Side-chain swaps in a minibinder against a PF13031 family protein

The target is a PF13031 family protein from Bacteriovoracales, or possibly one domain of it: MTFRQITNVQKDINDNIIGVCNSGNYWSPRRATEVISDIKSGNYDYFVNVNGKKVDVLVKSNGGSEYLTTAPDNYSSNNLDNLPPC

The starting design is a minibinder of 93 residues: GQHVRLKGITADELREILKVLGPRVTSPPQEPFLDLLQEAANTGELAPMSARQRANARAFLDEQQRKLGTMSPRHQELFRKLRAFMDAYFAAN

Modelled complex:
């Protein structure tokens, strides 16, 4: 299991996350669809750092479409949507 | 097994050549090797590899060696540094 920190995100015109990045890592930039596949395969865990704490990135489904989100129940902090652009 | 400290190649040089090698991955077994190298760039040390991981790493490095002429002179120099480090790593493990 390999852990990958997301530090920046890429959004489309509707503010949907379509990519993630962390400059200095060979896998960056990475399409959100690829990140979803990585998580579902169990090969990679993705996380964001919020004030020194790791918050897991999860895959959720909305009407058959999958998307990336953080686990808000660790805390009320919102995280993935607040990252700066790639 | 034991972690091996990077020698003969800096972390920044390793990050640079990894950006070149990432797009050249053509099969799933090659990604774990690049992940280990990325971790070595971040920590300064390369983790021990299993026999399967070493075989996959050797095969990938040999493939890229045969394609060295497709790299810029700068990237060829960096790949040679990576290869020298990996040859020493394999000899020690």
């Amino acid at each position: 299991m390999t852990f990958r920190q997301i530090t920046n995100v890429q959004k489309d015109i509707n503010d949907n996350i379509i990519g993630v990045c962390n400059s200095g890592n060979y896998w960056s930039p990475r399409r959100a669809t690829e990140v979803i596949s990585d998580i579902k395969s169990g090969n990679y865990d993705y996380f964001v750092n919020v004030n020194g704490k790791k918050v897991d990135v999860l895959v959720k489904s909305n009407g058959g479409s999958e998307y990336l989100t953080t686990a808000p129940d660790n805390y009320s902090s919102n995280n993935l949507d607040n990252l700066p652009p790639c | 097994g034991q972690h091996v400290r990077l020698k003969g190649i800096t972390a920044d040089e390793l990050r640079e050549i990894l950006k070149v090698l990432g797009p050249r991955v053509t099969s799933p077994p090659q990604e774990p090797f690049l992940d280990l190298l990325q971790e070595a760039a971040n920590t300064g040390e390369l983790a021990p590899m299993s026999a399967r991981q070493r075989a996959n790493a050797r095969a990938f490095l040999d493939e890229q060696q045969r394609k060295l002429g497709t790299m810029s002179p700068r990237h060829q120099e960096l790949f040679r540094k990576l290869r020298a480090f990996m040859d020493a790593y394999f000899a020690a493990n």

The site on the target is mostly loop, including the tyrosines Y26 and Y44, with R4 contributed by a strand. From the binder's first helix, R15 rests against target G24, and K19 hydrogen bonds to the backbone of target N25 and S28. From its second helix, L34 lies against target Y26, while D35 forms a salt bridge with target R4 and hydrogen bonds to both tyrosines. Binder Q38 hydrogen bonds to the backbone of target G24 and Y26.

All structures and outcomes here are computed predictions, and none has been tested in the laboratory. Each variant is compared with the baseline, the best design up to that point, and swaps always refer to binder residues.

The first variant combines R15->E, L18->F and E31->M, and is predicted to be strongly deleterious. In the baseline, binder R15 touches target G24, L18 grazes target Y26, and E31 lies just within reach of target Y26, R30 and Y44. The variant has no reliable modelled placement, so the charge reversal, the added bulk and the lost acid all remain possible causes.

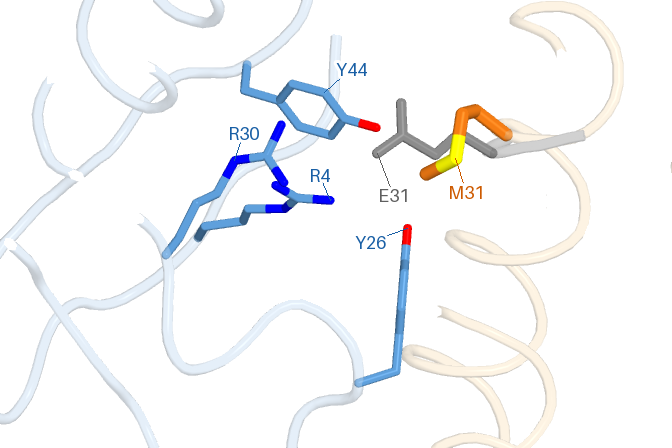
E31->M overlaid on the baseline pose near target R4, Y26, R30 and Y44, with the old side chain gray, the new one orange and target residues blue. In every panel, a dashed line is a polar contact in that particular model; the discussion ignores those that don't recur across predictions.

Together, P32->R, L36->I and R54->M are predicted to be beneficial. None of these positions had a consistent target contact, and afterwards only R32 brushes target T2. The gain appears at binder E31, which now forms a salt bridge with target R4 and both hydrogen bonds to and leans on target Y44. Replacing the neighboring proline may let the second helix settle differently, though no swap is isolated. All three enter the baseline.

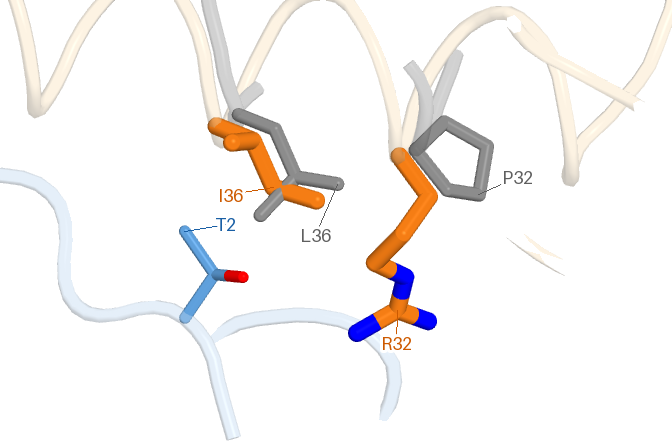
P32->R and L36->I, with target T2.

The pair R32->M and Q38->E is predicted to be deleterious. Position 32 loses its light touch on target T2. Binder E38 keeps the bond to the target Y26 backbone and adds one to target N25, but loses the bond to the target G24 backbone, plausibly because a carboxylate cannot donate a hydrogen bond as an amide can. Binder R15 also loses its packing against target G24, and binder E31 trades its hydrogen bond to target Y44 for contacts with target Y26 and R30.

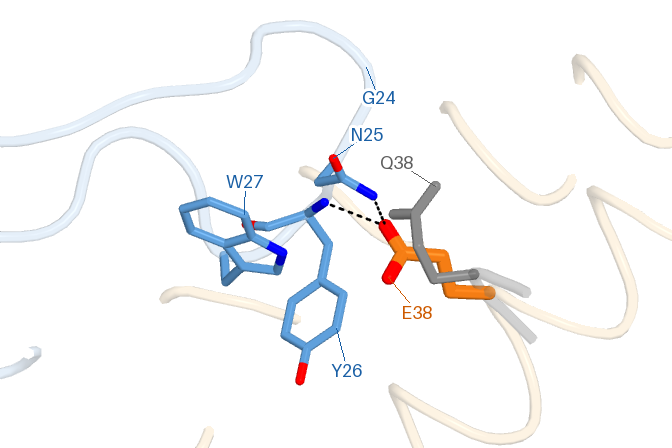
Q38->E, with target G24, N25, Y26 and W27.

With G8->N in a loop and L68->I in the third helix, the predicted effect is neutral. Neither position holds a target contact before or after. Binder R32 picks up a hydrogen bond to target T2, but the baseline stays as it is.

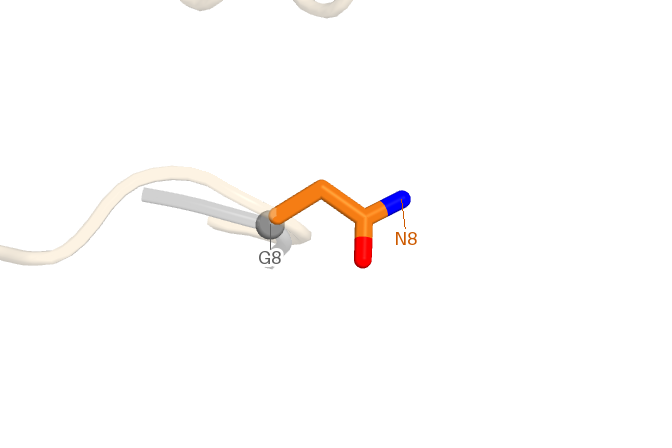
G8->N, with no target residue close enough to draw.

Combining L18->Q with R32->Q is predicted to be strongly deleterious. The old side chains only skim target Y26 and T2, respectively, so their contacts do not explain why the variant cannot be placed with confidence. Binder L18 may matter for the binder's own packing.

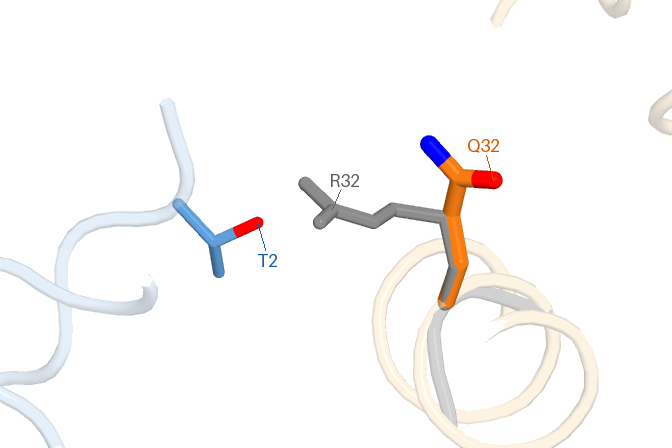
R32->Q overlaid on the baseline pose, with target T2.

The variant carrying R15->A and L18->F is predicted to be deleterious. Binder A15 still meets target G24, and F18 presses more fully against target Y26 than leucine did, as does binder D35. However, binder K19 loses its bonds to the backbone of target N25 and S28, and binder E31 loses its salt bridge to target R4. The extra packing seems a poor exchange for these polar contacts.

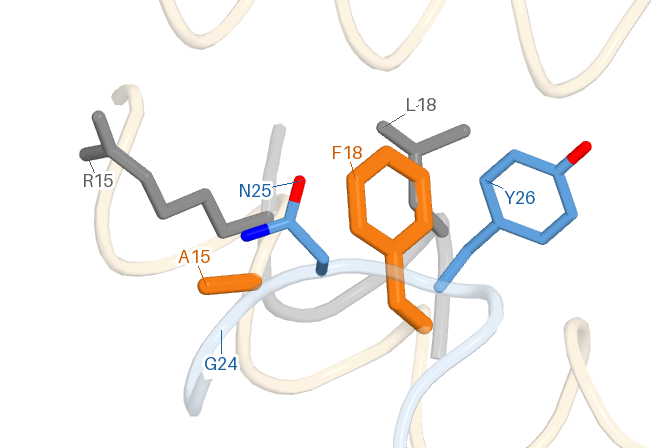
L18->F and R15->A, with target G24, N25 and Y26.

For V25->A, E31->R and I36->P, the prediction is strongly deleterious, with no dependable binding mode. Of these positions only E31 engaged the target, through R4 and Y44. An arginine there would face the like charge of target R4, and a proline at 36 could distort the binder's second helix.

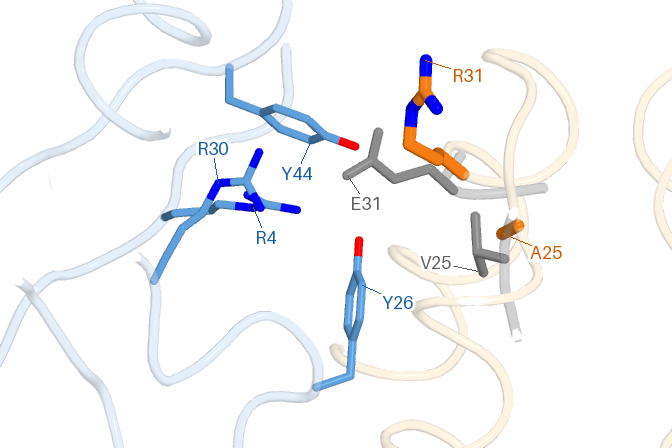
E31->R and V25->A, with target R4, Y26, R30 and Y44.

The swaps K19->R and L34->Y are predicted to be strongly deleterious. In the baseline both residues lie against target Y26, and K19 also bonds to the backbone of target N25 and S28. The variant finds no clear position on the target, perhaps because two larger side chains crowd this loop.

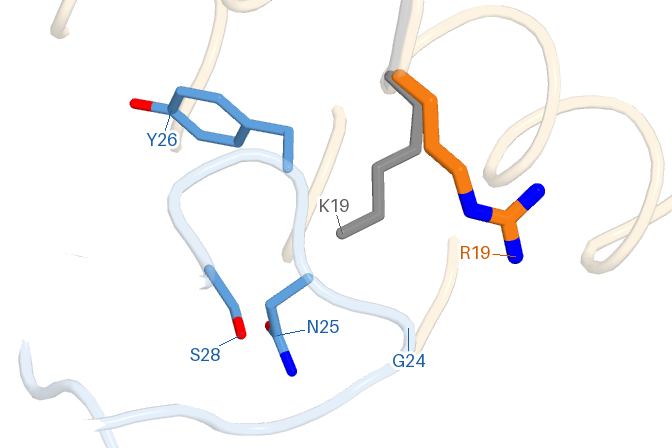
K19->R overlaid on the baseline pose, with target G24, N25, Y26 and S28.

In the first helix, R15->Y with L18->I is predicted to be strongly deleterious. The original residues make modest contact with target G24 and Y26, too little to explain the loss of a reliable complex. Isoleucine branches close to the backbone and suits a helix less well than leucine, which may contribute.

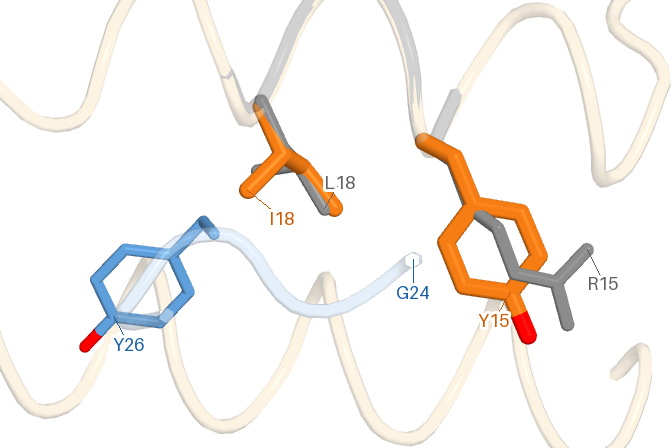
R15->Y and L18->I overlaid on the baseline pose, with target G24 and Y26.

A variant with R15->K, E31->Q and Q38->E is predicted to be strongly deleterious, and its placement is uncertain. Lysine keeps the charge beside target G24, but Q31 cannot form a salt bridge with target R4, and E38 lacks the amide that bonded to the target backbone. Similar shape appears to be no substitute for matching charge and hydrogen bonding.

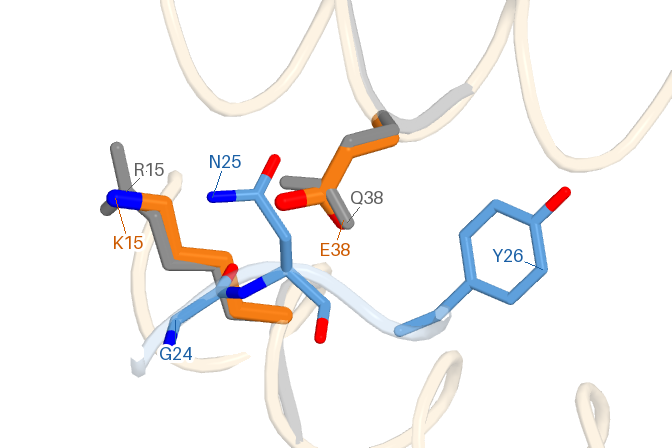
Q38->E and R15->K overlaid on the baseline pose, with target G24, N25 and Y26.

Taken together, L18->T, E31->A and D35->R are predicted to be strongly deleterious. Binder E31 and D35 both paired with target R4, and D35 also hydrogen bonded to target Y26 and Y44. Removing both acids and adding a positive charge probably explains why no convincing complex emerges, although the swap at 18 may add to it.

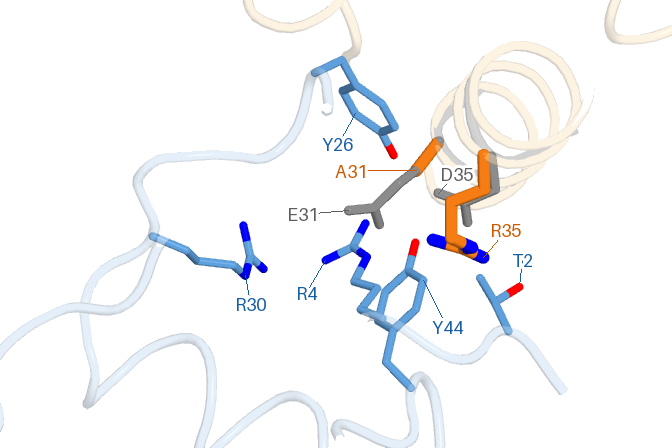
D35->R and E31->A overlaid on the baseline pose, with target T2, R4, Y26, R30 and Y44.

Pairing L34->M with D35->I is also predicted to be strongly deleterious, leaving no trustworthy pose. Methionine could in principle cover target Y26 as leucine did. Isoleucine, however, can replace neither the aspartate's salt bridge to target R4 nor its hydrogen bonds to the target tyrosines, making it the likelier cause.

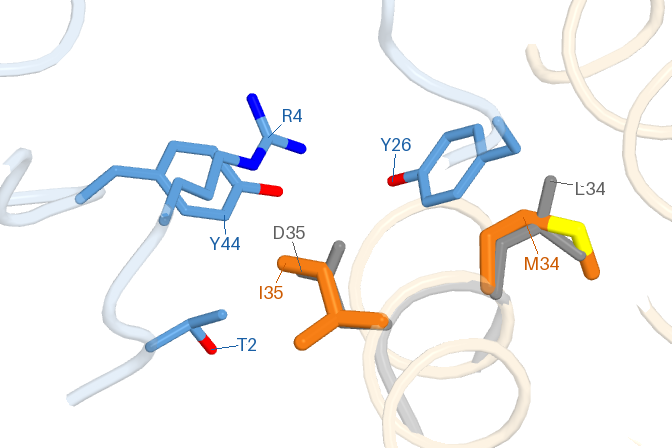
D35->I and L34->M overlaid on the baseline pose, with target T2, R4, Y26 and Y44.

The set L18->E, E31->K and L34->Q is predicted to be strongly deleterious. Two leucines near target Y26 become polar, and the acid paired with target R4 becomes a base. No new contacts can be assigned, but lost hydrophobic packing and charge repulsion are both plausible.

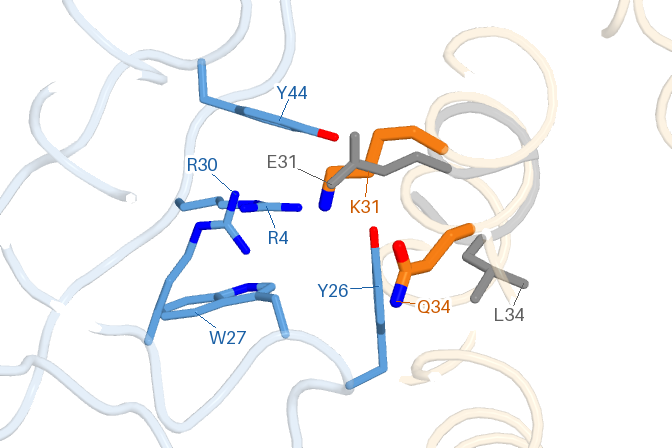
E31->K and L34->Q overlaid on the baseline pose, with target R4, Y26, W27, R30 and Y44.

With E31->W and Q38->H, the predicted result is strongly deleterious. Rings replace the flexible side chains that bonded to target R4 and Y44 and to the backbone of target G24 and Y26. They probably cannot reproduce those bonds, and the binder's position becomes unclear.

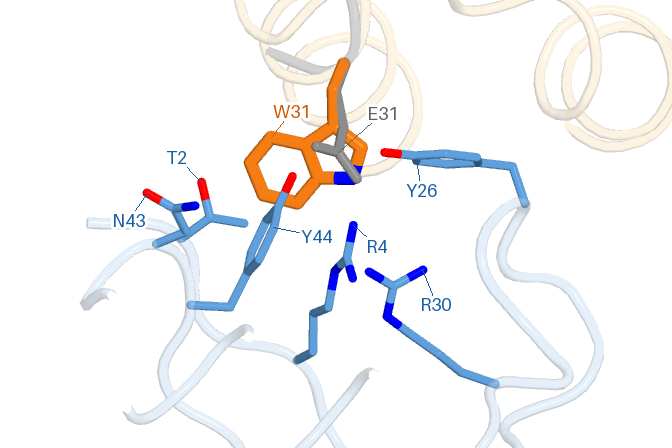
E31->W overlaid on the baseline pose, with target R4, Y26, R30, N43 and Y44.

Early in the second helix, P28->I and P29->S are predicted to be beneficial. Neither proline held a target contact, whereas I28 nestles against target N43 and Y44, with S29 still making none. Binder R32 gains a hydrogen bond to the target N43 backbone. Binder E31 gives up its hydrogen bond to target Y44 but adds a salt bridge with target R30 and packing against target Y26. The new hydrophobic contact and a less constrained backbone may both help, and both swaps join the baseline.

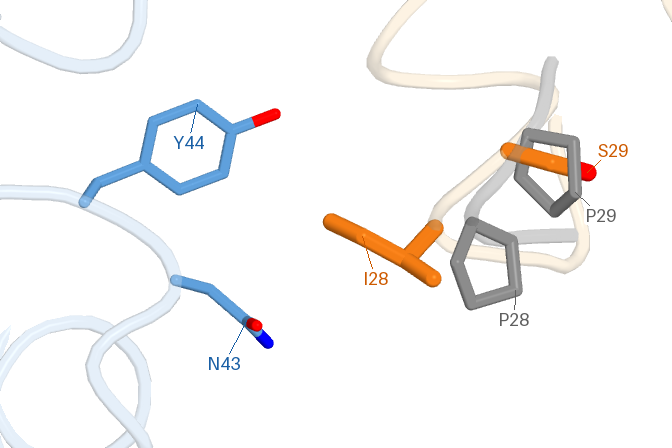
P28->I and P29->S, with target N43 and Y44.

On this baseline, L18->M with E31->V is predicted to be strongly deleterious. Binder L18 only grazed target Y26, but E31 bridged target R4 and R30 and lay against both target tyrosines. A short, uncharged valine cannot pair with either arginine, a likely reason that no reliable pose remains.

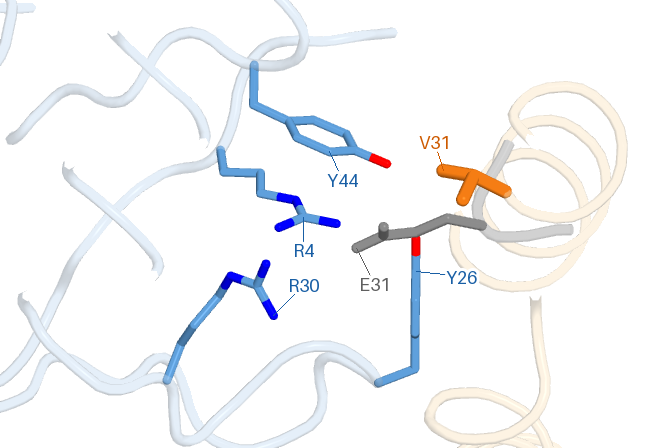
E31->V, with target R4, Y26, R30 and Y44.

The combination of R15->A and L68->I is predicted to be beneficial. Binder R15 had only a faint contact with target G24 by this stage, A15 has no consistent one, and position 68 remains off the interface, so the contacts do not explain the gain. Each swap appeared earlier with a different partner and baseline without improving the design, which suggests that context matters. Both are carried forward.

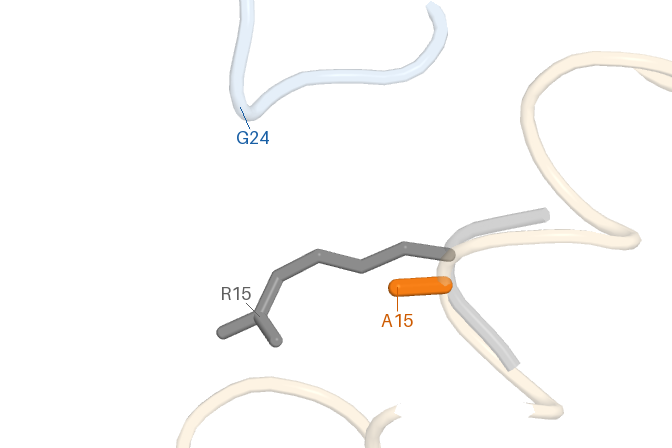
R15->A, with target G24.

Introducing L18->Y, K19->R and E31->A is predicted to be strongly deleterious. Alanine removes the salt bridges to target R4 and R30, while larger residues at 18 and 19 may disturb the bonds to the backbone of target N25 and S28. The modelled complex is too uncertain to separate these effects.

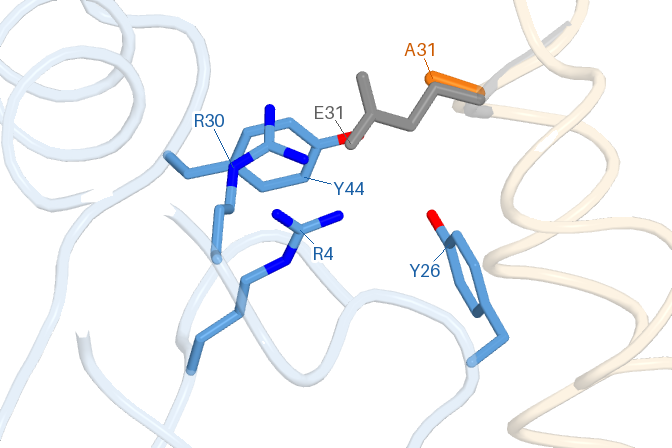
E31->A overlaid on the baseline pose, with target R4, Y26, R30 and Y44.

The swaps G22->M, E31->P and E39->D are predicted to be strongly deleterious, with no well-defined placement. Binder G22 and E39 only brushed target Y26 and M1, respectively. Proline at 31 is the most obvious suspect, since it removes the salt bridges to target R4 and R30 and may strain the helix.

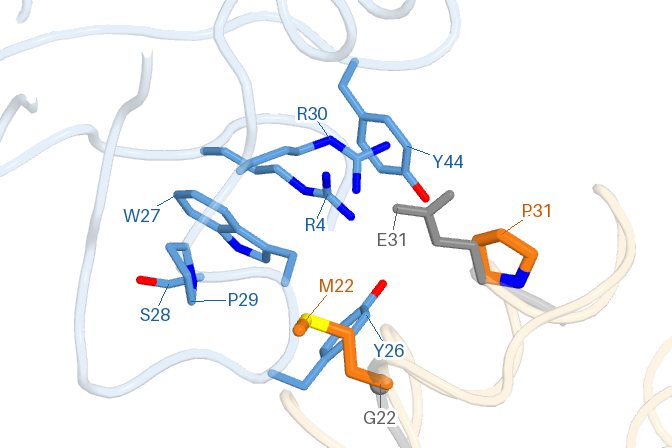
E31->P and G22->M overlaid on the baseline pose, with target R4, Y26 through R30, and Y44.

The best design overall carries R15->A, P28->I, P29->S, P32->R, L36->I, R54->M and L68->I. Together these are predicted to be strongly beneficial relative to the start, and the interface is modelled with confidence.

Its sequence is: GQHVRLKGITADELAEILKVLGPRVTSISQERFLDILQEAANTGELAPMSARQMANARAFLDEQQRKIGTMSPRHQELFRKLRAFMDAYFAAN

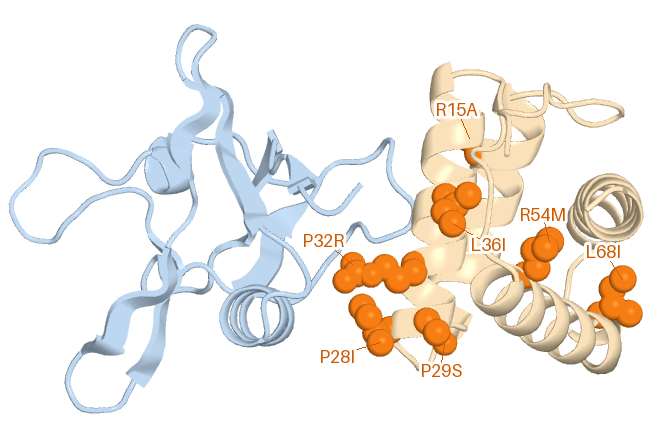
The whole final complex, with the target pale blue, the binder pale orange and side chains that differ from the start as orange spheres.

The predictions favor a binder that presents two acids from its second helix: E31 to pair with target R4 and R30, and D35 to pair with target R4 and hydrogen bond to target Y26 and Y44. They favor aliphatic side chains beside those tyrosines, with binder L34 on target Y26 and binder I28 on target N43 and Y44. Exposed loop backbone is met by hydrogen bond donors: binder K19 for target N25 and S28, binder Q38 for target G24 and Y26, and binder R32 for target N43. Alanine suffices at binder position 15 in the final design.

Because every variant holds several swaps, the evidence for any single position is indirect. Still, every variant that alters binder L18, K19, E31, L34, D35 or Q38 is predicted to be deleterious. The predictions therefore favor keeping those residues, avoiding neutral or positive side chains at binder positions 31 and 35, and avoiding extra bulk around target Y26 that comes at the cost of polar contacts.